An antibody Fv against a Planctomycetaceae thioesterase

The target is a thioesterase from a Planctomycetaceae bacterium, whose residues carry no prefix here: MQSPPRVTTSHQRQFTVAAEDLVSLSPGQLDPVFSTPRLIWHVEETALELLGRYVDDDEVSVGVTVDVAHVAAALQGQEVVCEAQVVHVDGPTVVFHVEARENDRLLLSGVHRRRVVRTARLQNQLERLKNR

The starting Fv, with heavy (H:) and light (L:) chains each numbered sequentially: VH: EVQLQQSGVELVRAGSSVKMSCKASGYTFTLFYINWVKQRPGQGLEWIGYNNAYTGETTYNEKFKGKTTLTVDKSSNTAYMQLRSLTSEDSAVYFCARASGRGRFLVIQYWGQGTTLTVSS VL: DIQMTQIPSSLSASLGDRVSISCRASQDIGFAVNWYQQKPDGTIKLLIYFADMLRSGVPSRFSGSGSGTDYSLTISNLEQEDIATYFCQQNFINPLTFGGGTKLEIK

The two are predicted to dock like this:
């Protein structure tokens, strides 16, 4: 990254909980709820979009760690806002505080780490996996 | 360094077809997208579509679907656009342009010099 | 399709001036707007991407701003080399669409 993001740089992403976001924990007894893996996917997408502004043409970012607490349920049709805020930058590594909210209600918060890599280098690694 | 060298001026008759080229250099061709953009005199820019140079997958602006065919040749680092059933409305400058993915967004970064197409009756 | 309405269509200013070009999207596009410069010889280059990100190698007198549906490109301290046509473009949803352009002339 020629111009990395500053600490405190933030990005928000709003979406409506869709059918593919749900898990059925007890069919017939409970309505389907917003699954933890899908909420994490939306949180990662938010951080990925933020870094898309700062990576160079031949760079991508990959997720390294996700350390979050999913603290409340949500239902299909509810509006959710994910936020990623940069809290640390060390060379190719960017660390985010992440949150997801339905109105005033916190759904998830925690820390997400991403690493910026050269696209060509990663593709070379993927080609070696194909040929193993 | 990054260069997109487009084929030369085309003067063609209405009803025929034309195929123009865009040769890429100075970067790894398969890591990026090649877009095509139309500019008519006195008018703005219209996006035609793109190829993913790795997969060959093509995305078209619906307006140009059926009028155009976009292809890539990875071995020669060259993208091609074919226009068919030419009319005077197809007279324009056509640009190829390199883009990269930035999250879910496609950002066009480098442009070729353009190929001027004139369609005569 | 997202319509990009760009104003003004032409602009005349003096060396050293500050000018702004406006671009309005037909719907909220977040920050997904880019700005391009087309020189009189027809060559095109990217100036600003994602509303306010300055492309490497572009002079700092160029800046972008805006949110939602309303965006602008500002050129401070105009120089002779800034004679060009400027286009906004959204990359929020396909098809990618451009504003009608703003032709800048120096008095």
């Amino acid at each position: 990254m020629q111009s990395p993001p500053r600490v405190t740089t933030s990005h928000q992403r709003q979406f409506t909980v869709a059918a593919e976001d749900l898990v059925s924990l007890s069919p017939g007894q409970l309505d389907p709820v917003f699954s933890t893996p899908r909420l994490i996917w939306h949180v990662e997408e938010t951080a990925l979009e933020l870094l898309g502004r700062y990576v160079d043409d031949d760079e991508v970012s990959v997720g390294v760690t996700v350390d979050v607490a999913h603290v409340a349920a949500a239902l299909q049709g509810q509006e959710v806002v994910c936020e990623a805020q940069v809290v640390h930058v060390d060379g190719p590594t960017v660390v985010f505080h992440v949150e997801a909210r339905e109105n005033d209600r916190l759904l998830l918060s925690g820390v997400h780490r991403r690493r910026v890599v050269r696209t060509a280098r990663l593709q070379n690694q993927l080609e070696r996996l194909k040929n193993r | 360094e990054v260069q997109l060298q487009q084929s030369g001026v085309e003067l063609v008759r209405a009803g025929s077809s034309v195929k123009m080229s865009c040769k890429a250099s100075g970067y790894t061709f398969t890591l990026f997208y090649i877009n095509w953009v139309k500019q008519r005199p006195g008018q703005g820019l219209e996006w035609i579509g793109y190829n993913n140079a790795y997969t060959g997958e093509t995305t078209y602006n619906e307006k140009f679907k059926g009028k155009t065919t976009l292809t890539v040749d990875k071995s020669s680092n060259t993208a091609y656009m074919q226009l068919r059933s030419l009319t005077s409305e197809d007279s324009a400058v056509y640009f190829c342009a390199r883009a990269s993915g930035r999250g879910r967004f496609l950002v066009i970064q480098y442009w070729g010099q353009g190929t001027t197409l004139t369609v005569s009756s | 399709d997202i319509q990009m309405t760009q104003i003004p269509s032409s602009l005349s200013a003096s060396l050293g001036d500050r000018v702004s070009i406006s671009c309005r999207a037909s719907q909220d596009i977040g920050f997904a707007v880019n700005w391009y410069q087309q020189k009189p010889d027809g060559t095109i280059k990217l100036l600003i991407y994602f509303a306010d990100m300055l492309r490497s190698g572009v002079p700092s007198r160029f800046s972008g701003s805006g949110s939602g549906t309303d965006y602008s490109l500002t050129i401070s301290n105009l120089e002779q080399e800034d004679i060009a046509t400027y286009f906004c473009q959204q990359n929020f949803i396909n098809p990618l669409t451009f504003g009608g352009g703003t032709k800048l002339e120096i008095k």

Every structure and effect described here comes from a computed prediction of the interface, not from measurement.

Trial 1, H:Y54K/H:T58A/L:M53K, is predicted to impair binding severely. In the starting design, H:Tyr54 of CDR-H2 lies against Gln123 and hydrogen bonds to it, Glu127 and Lys130, all on a helix. L:Met53 of CDR-L2 rests on Arg53 and Tyr54, while H:Thr58 has no regular partner. The variant has no reliable placement on the target, so there are no new contacts to read, and the loss cannot be assigned to one swap. The starting design remains the template, the best design so far, on which each trial is built.

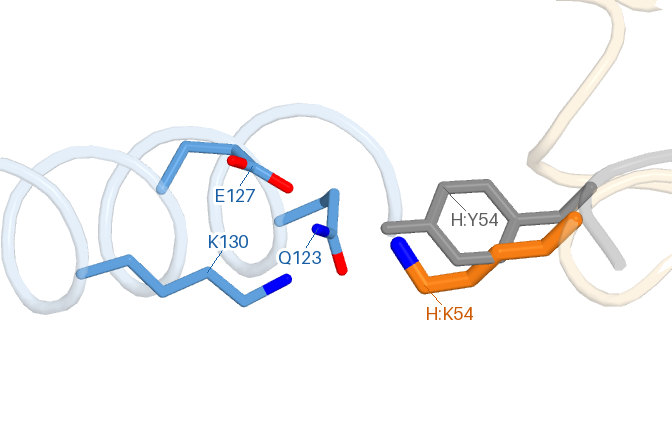
H:Y54K near Gln123, Glu127 and Lys130, with the old side chain gray, the new one orange and target residues blue. The close-ups each come from a single predicted structure, whose polar contacts are dashed; the text goes by what most predictions agree on, which may be fewer bonds.

Trial 2, H:R102K/L:V33A/L:M53K, scores above the template. In CDR-H3, H:Lys102 keeps the arginine's salt bridge to Asp57, its packing on Gly52 and Val55 and its hydrogen bond to the Val55 backbone, giving up the bond to the Gly52 backbone. Either long cation seems suited to this spot, where a helix runs into an acidic loop. L:Lys53 lies along Arg53 and hydrogen bonds to its backbone, which may offset the closeness of two positive charges. Neither valine nor alanine at L:33 holds the target, and H:Tyr54 adds packing on Glu127. The credit cannot be divided, and all three swaps enter the template.

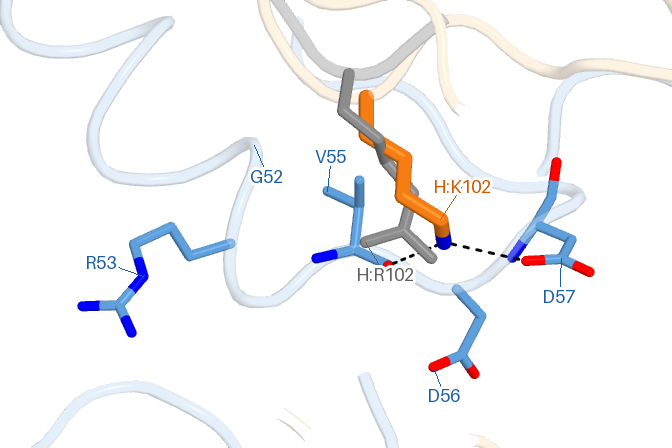
H:R102K with Gly52, Arg53, Val55, Asp56 and Asp57.

Trial 3, the single swap L:G30S, makes the modelled interaction much weaker. L:Gly30 in CDR-L1 has no lasting contact, yet with serine there the complex loses any well-defined arrangement. Contacts do not explain this. Glycine allows backbone angles that serine resists, so it may shape the loop that presents L:Phe31 to His11 and Arg53. The glycine stays.

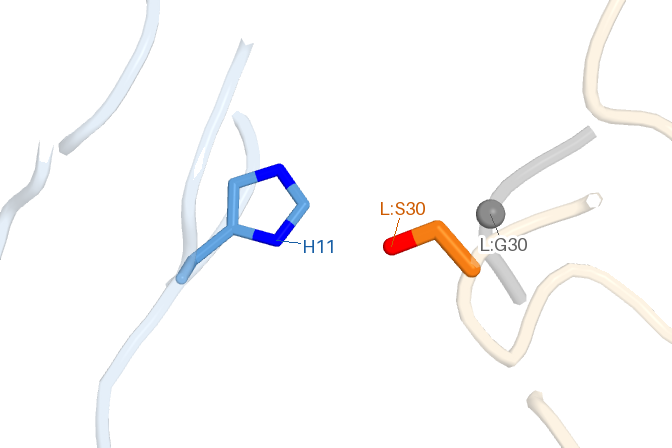
L:G30S near His11.

Trial 4, H:L31Y/H:Y54R/L:F50Y, ranks far worse than the template and is dropped. H:Leu31 in CDR-H1 had packed against Thr119, Ala120 and Gln123, H:Tyr54 against the same helix, and L:Phe50 in CDR-L2 against Gly52 and Arg53. Each replacement is longer or more polar, and crowding at these packed sites is plausible, but the variant's position is too uncertain to show it.

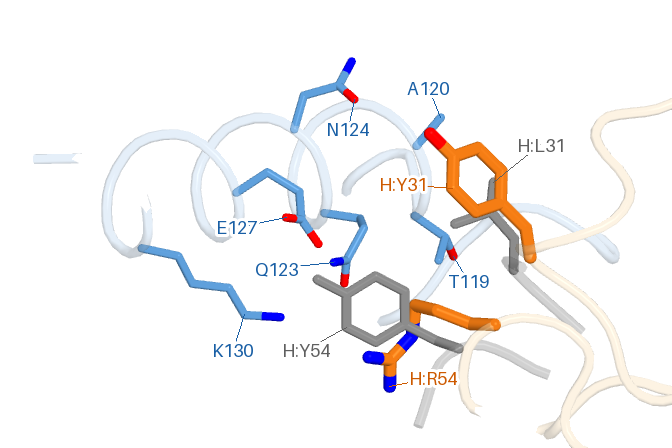
H:Y54R and H:L31Y with Thr119, Ala120, Gln123, Asn124, Glu127 and Lys130.

In trial 5, H:K102R/H:G103A/L:K53M is expected to reduce affinity sharply. No dependable complex emerges. Two swaps restore residues that made good contacts in the starting design, which casts some suspicion on the third, where H:Gly103 only grazes Leu48 and Gly52. Alanine might alter the bend of CDR-H3, but it is not tested alone, and the reversions now share a molecule with L:Ala33. The template is unchanged.

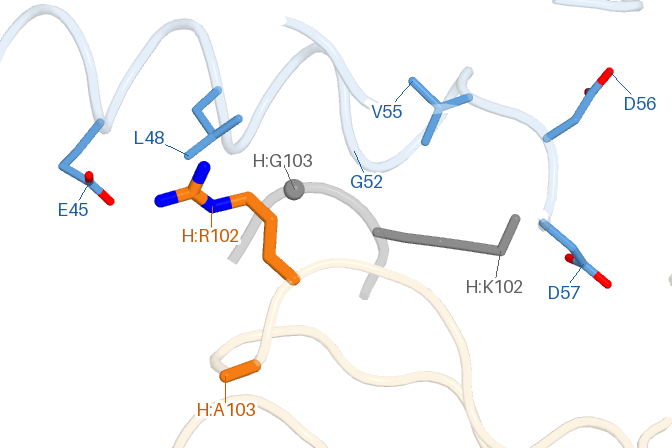
H:K102R and H:G103A, overlaid on the earlier design's pose, with Glu45, Leu48, Gly52, Val55, Asp56 and Asp57.

Trial 6 combines H:L31D/H:S100G/H:G101L and scores far below the template. Again the Fv finds no settled position. Aspartate puts a charge where leucine covered Thr119 and Ala120, which could be costly. H:Ser100 and H:Gly101 only brush Asp57 and Glu59, respectively, but moving a glycine within CDR-H3 could reshape the loop. These possibilities cannot be separated here, and nothing is carried forward.

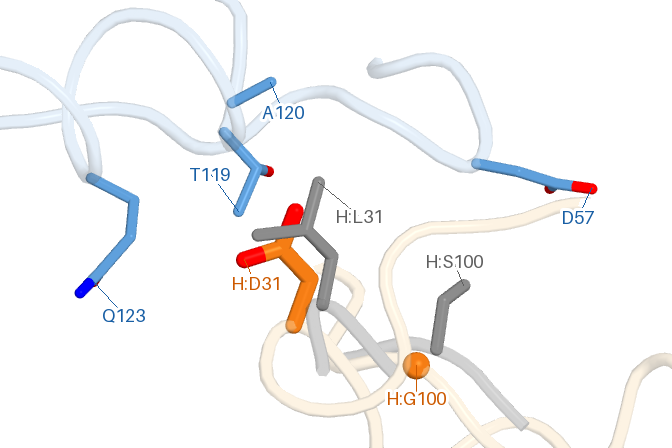
H:L31D and H:S100G with Asp57, Thr119, Ala120 and Gln123.

Trial 7, H:Y54L/L:F50L, leaves predicted binding essentially unchanged. H:Leu54 cannot make the tyrosine's hydrogen bonds and hardly reaches Gln123, while L:Leu50 still packs on Arg53 but no longer on Gly52. H:Leu31 loses Thr119 and L:Lys53 loses its backbone bond to Arg53, whereas H:Ser100 gains one to Asp57. That so much can go at no clear cost suggests that neither aromatic ring is essential. With no gain, the template stays.

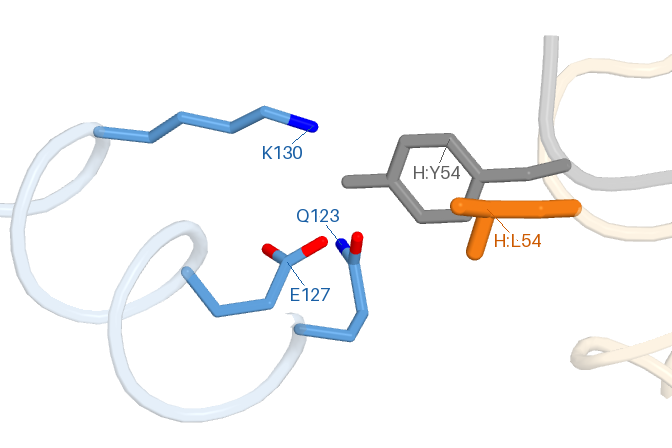
H:Y54L with Gln123, Glu127 and Lys130.

With H:K102V/H:Q109N in trial 8, the modelled interaction gets far weaker. Both original residues engage Asp57, H:Lys102 through its salt bridge and H:Gln109 through a hydrogen bond and packing. Valine has neither the charge nor the reach of lysine, and asparagine is a carbon shorter than glutamine. The variant has no trustworthy pose, but loosening the hold on Asp57 from two sides is a likely cause. Both swaps are discarded.

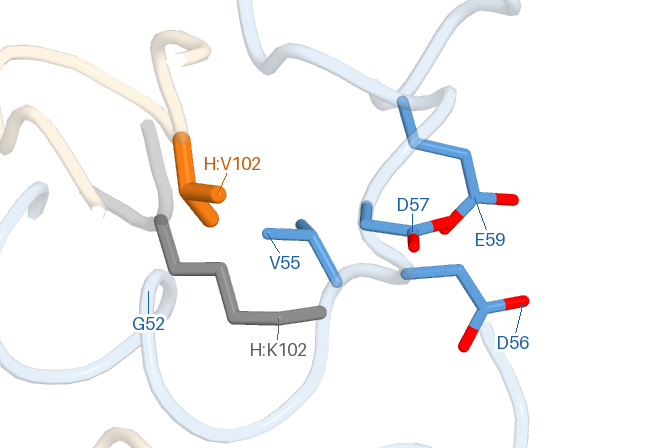
H:K102V with Gly52, Val55, Asp56, Asp57 and Glu59.

Trial 9, H:T58A alone, ranks level with the template. Neither residue at this CDR-H2 position engages the target, and the one loss elsewhere, the bond from L:Lys53 to the Arg53 backbone, has no evident cost. This swap therefore seems an unlikely sole cause of the result in trial 1. It is not kept.

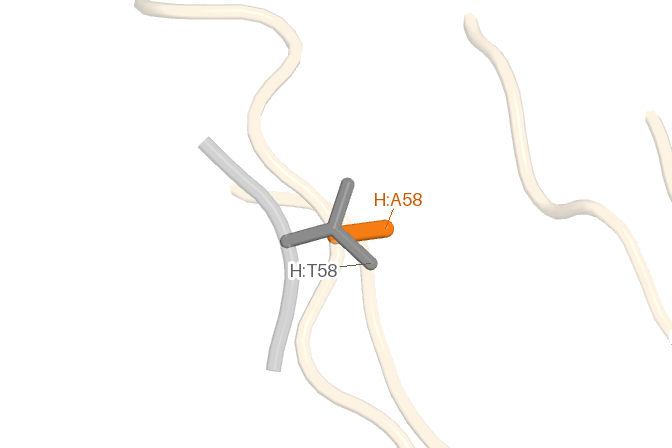
H:T58A, with no target residue close enough to draw.

Trial 10, H:Y54K/H:G101L, is predicted to improve binding. The new side chains hardly explain why: H:Lys54 gives up the tyrosine's bonds and packing and sits near the like charge of Lys130, and H:Leu101 skims Glu59 just as glycine did. The gains lie elsewhere, in hydrogen bonds from H:Ser100 to the Asp57 backbone and from the L:Phe50 backbone to Arg53, so the pair may help by adjusting how the loops sit. Each swap appeared earlier in a combination that fared badly, a reminder that a group's outcome says little about each member. Both join the template.

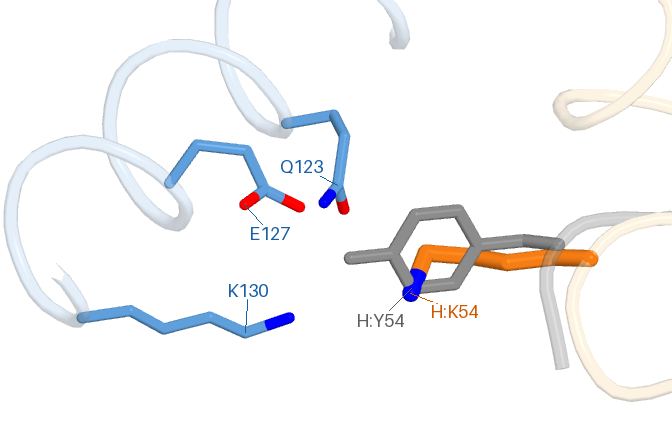
H:Y54K with Gln123, Glu127 and Lys130.

Trial 11, H:L31I/H:Q109G/L:D52A, ranks worse. H:Ile31 still packs on the helix, touching Thr119 and Ala120 where leucine touched Ala120 and Gln123. The other two swaps remove polar contacts outright, the hydrogen bond from H:Gln109 to Asp57 and the salt bridge from L:Asp52 to Arg53, and these are the likelier causes. The L:Phe50 backbone bond also goes. H:Ser100 shifts from the backbone of Asp57 to its side chain and H:Lys54 settles on Gln123, evidently without making up the difference. The template stands.

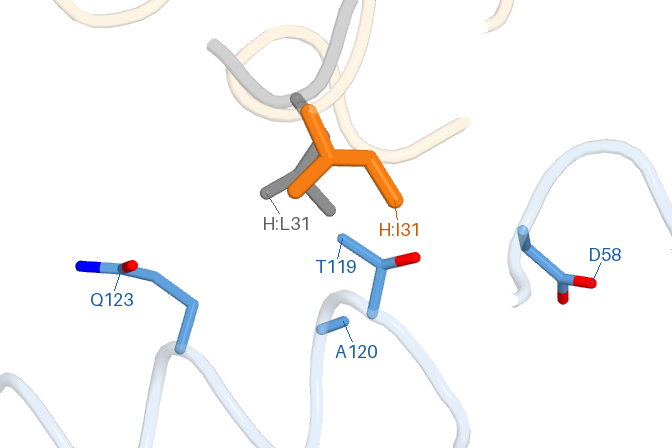
H:L31I with Asp58, Thr119, Ala120 and Gln123.

In trial 12, H:G103F/H:F105H is expected to reduce affinity. H:Phe103 makes new packing on Glu45, Leu48 and Glu49, so a large side chain can be accommodated there. But H:His105 scarcely meets Glu49, on which phenylalanine had rested. H:Arg104 loses its salt bridge and packing with that glutamate, and H:Ser100 loses its backbone bond to Asp57. The added ring may gain its surface at the expense of its neighbours' contacts, though the histidine could share the blame. Neither is adopted.

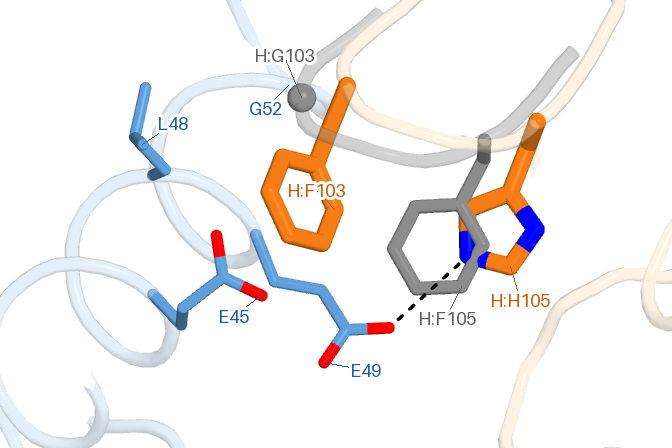
H:G103F and H:F105H with Glu45, Leu48, Glu49 and Gly52.

Trial 13, L:A32N, is expected to enhance affinity. The swap stands alone and earns the credit, yet neither alanine nor asparagine at this CDR-L1 position makes a persistent contact with the target. The new interaction is on the other chain, where H:Lys54 forms a salt bridge to Glu127. An indirect effect on loop packing or on the seating of the Fv is plausible, though the contacts do not show how. L:Asn32 goes into the template.

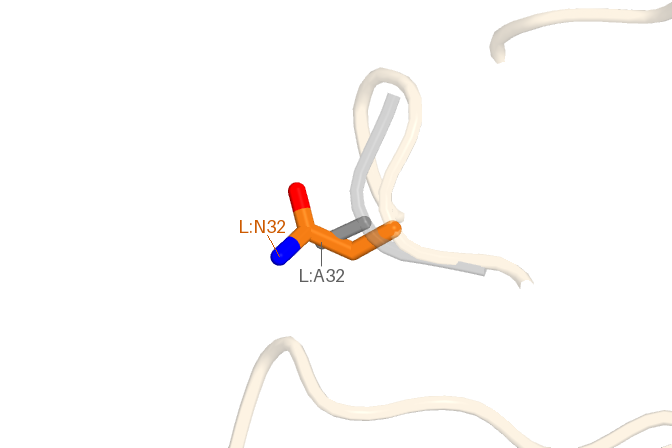
L:A32N, with no target residue within drawing range.

Trial 14, H:S100G/H:R104Y/L:R55K, scores far below the template and is set aside. The variant cannot be placed with confidence. Glycine removes the side chain of H:Ser100, which bonded to the Asp57 backbone, and tyrosine removes the charge of H:Arg104, by now paired with Glu45 and lying on Leu48. Lysine at L:55 stays positive but may not reproduce the arginine's salt bridge to Asp57. Both trials containing H:S100G fare very badly, although neither isolates it.

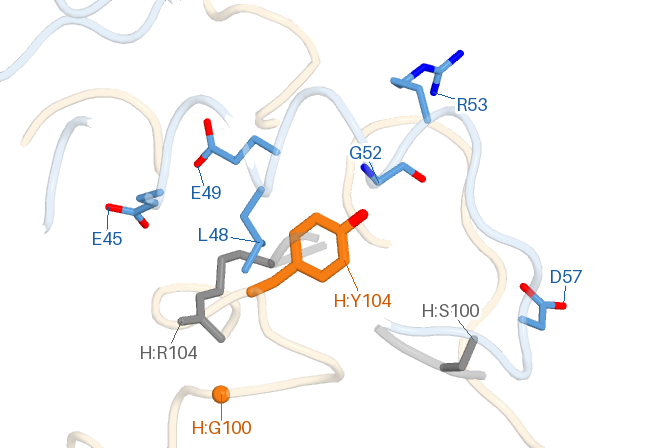
H:R104Y and H:S100G with Glu45, Leu48, Glu49, Gly52, Arg53 and Asp57.

The best design overall comes from trial 13. It carries H:Y54K/H:G101L/H:R102K/L:A32N/L:V33A/L:M53K, ranks far better than the start and has a confidently predicted interface: VH: EVQLQQSGVELVRAGSSVKMSCKASGYTFTLFYINWVKQRPGQGLEWIGYNNAKTGETTYNEKFKGKTTLTVDKSSNTAYMQLRSLTSEDSAVYFCARASLKGRFLVIQYWGQGTTLTVSS VL: DIQMTQIPSSLSASLGDRVSISCRASQDIGFNANWYQQKPDGTIKLLIYFADKLRSGVPSRFSGSGSGTDYSLTISNLEQEDIATYFCQQNFINPLTFGGGTKLEIK

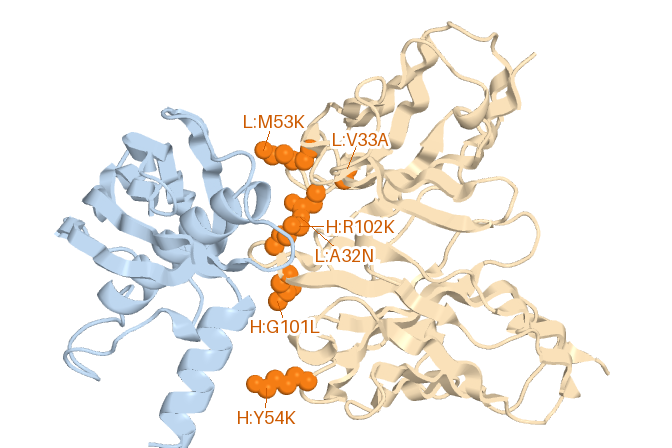
The whole final complex, with the target pale blue, the binder pale orange and side chains that differ from the start as orange spheres.

The predictions favor a binder that surrounds Asp57 with positive charges and hydrogen-bonding groups: H:Arg98, H:Lys102 and L:Arg55 form salt bridges, H:Ser100 and H:Gln109 supply hydrogen bonds, and H:Phe32 packs alongside. The neighbouring helix suits a cation at H:104 for Glu45 or Glu49 and a phenylalanine at H:105 over Glu49. Arg53 is met by an acid at L:52 and by packing from L:Phe31, L:Lys53 and a hydrophobic residue at L:50. On the other helix, the modelled complexes favor an aliphatic side chain at H:31 against Thr119 and Ala120. H:54 is more forgiving, with lysine paired to Glu127 in the best design.

Away from the contacts, the predictions favor keeping L:Gly30 and choosing asparagine at L:32. They argue, mostly from combined swaps, against shortening or neutralizing the partners of Asp57, Arg53 and the helical glutamates, and against replacing H:Gly103 or putting glycine at H:100.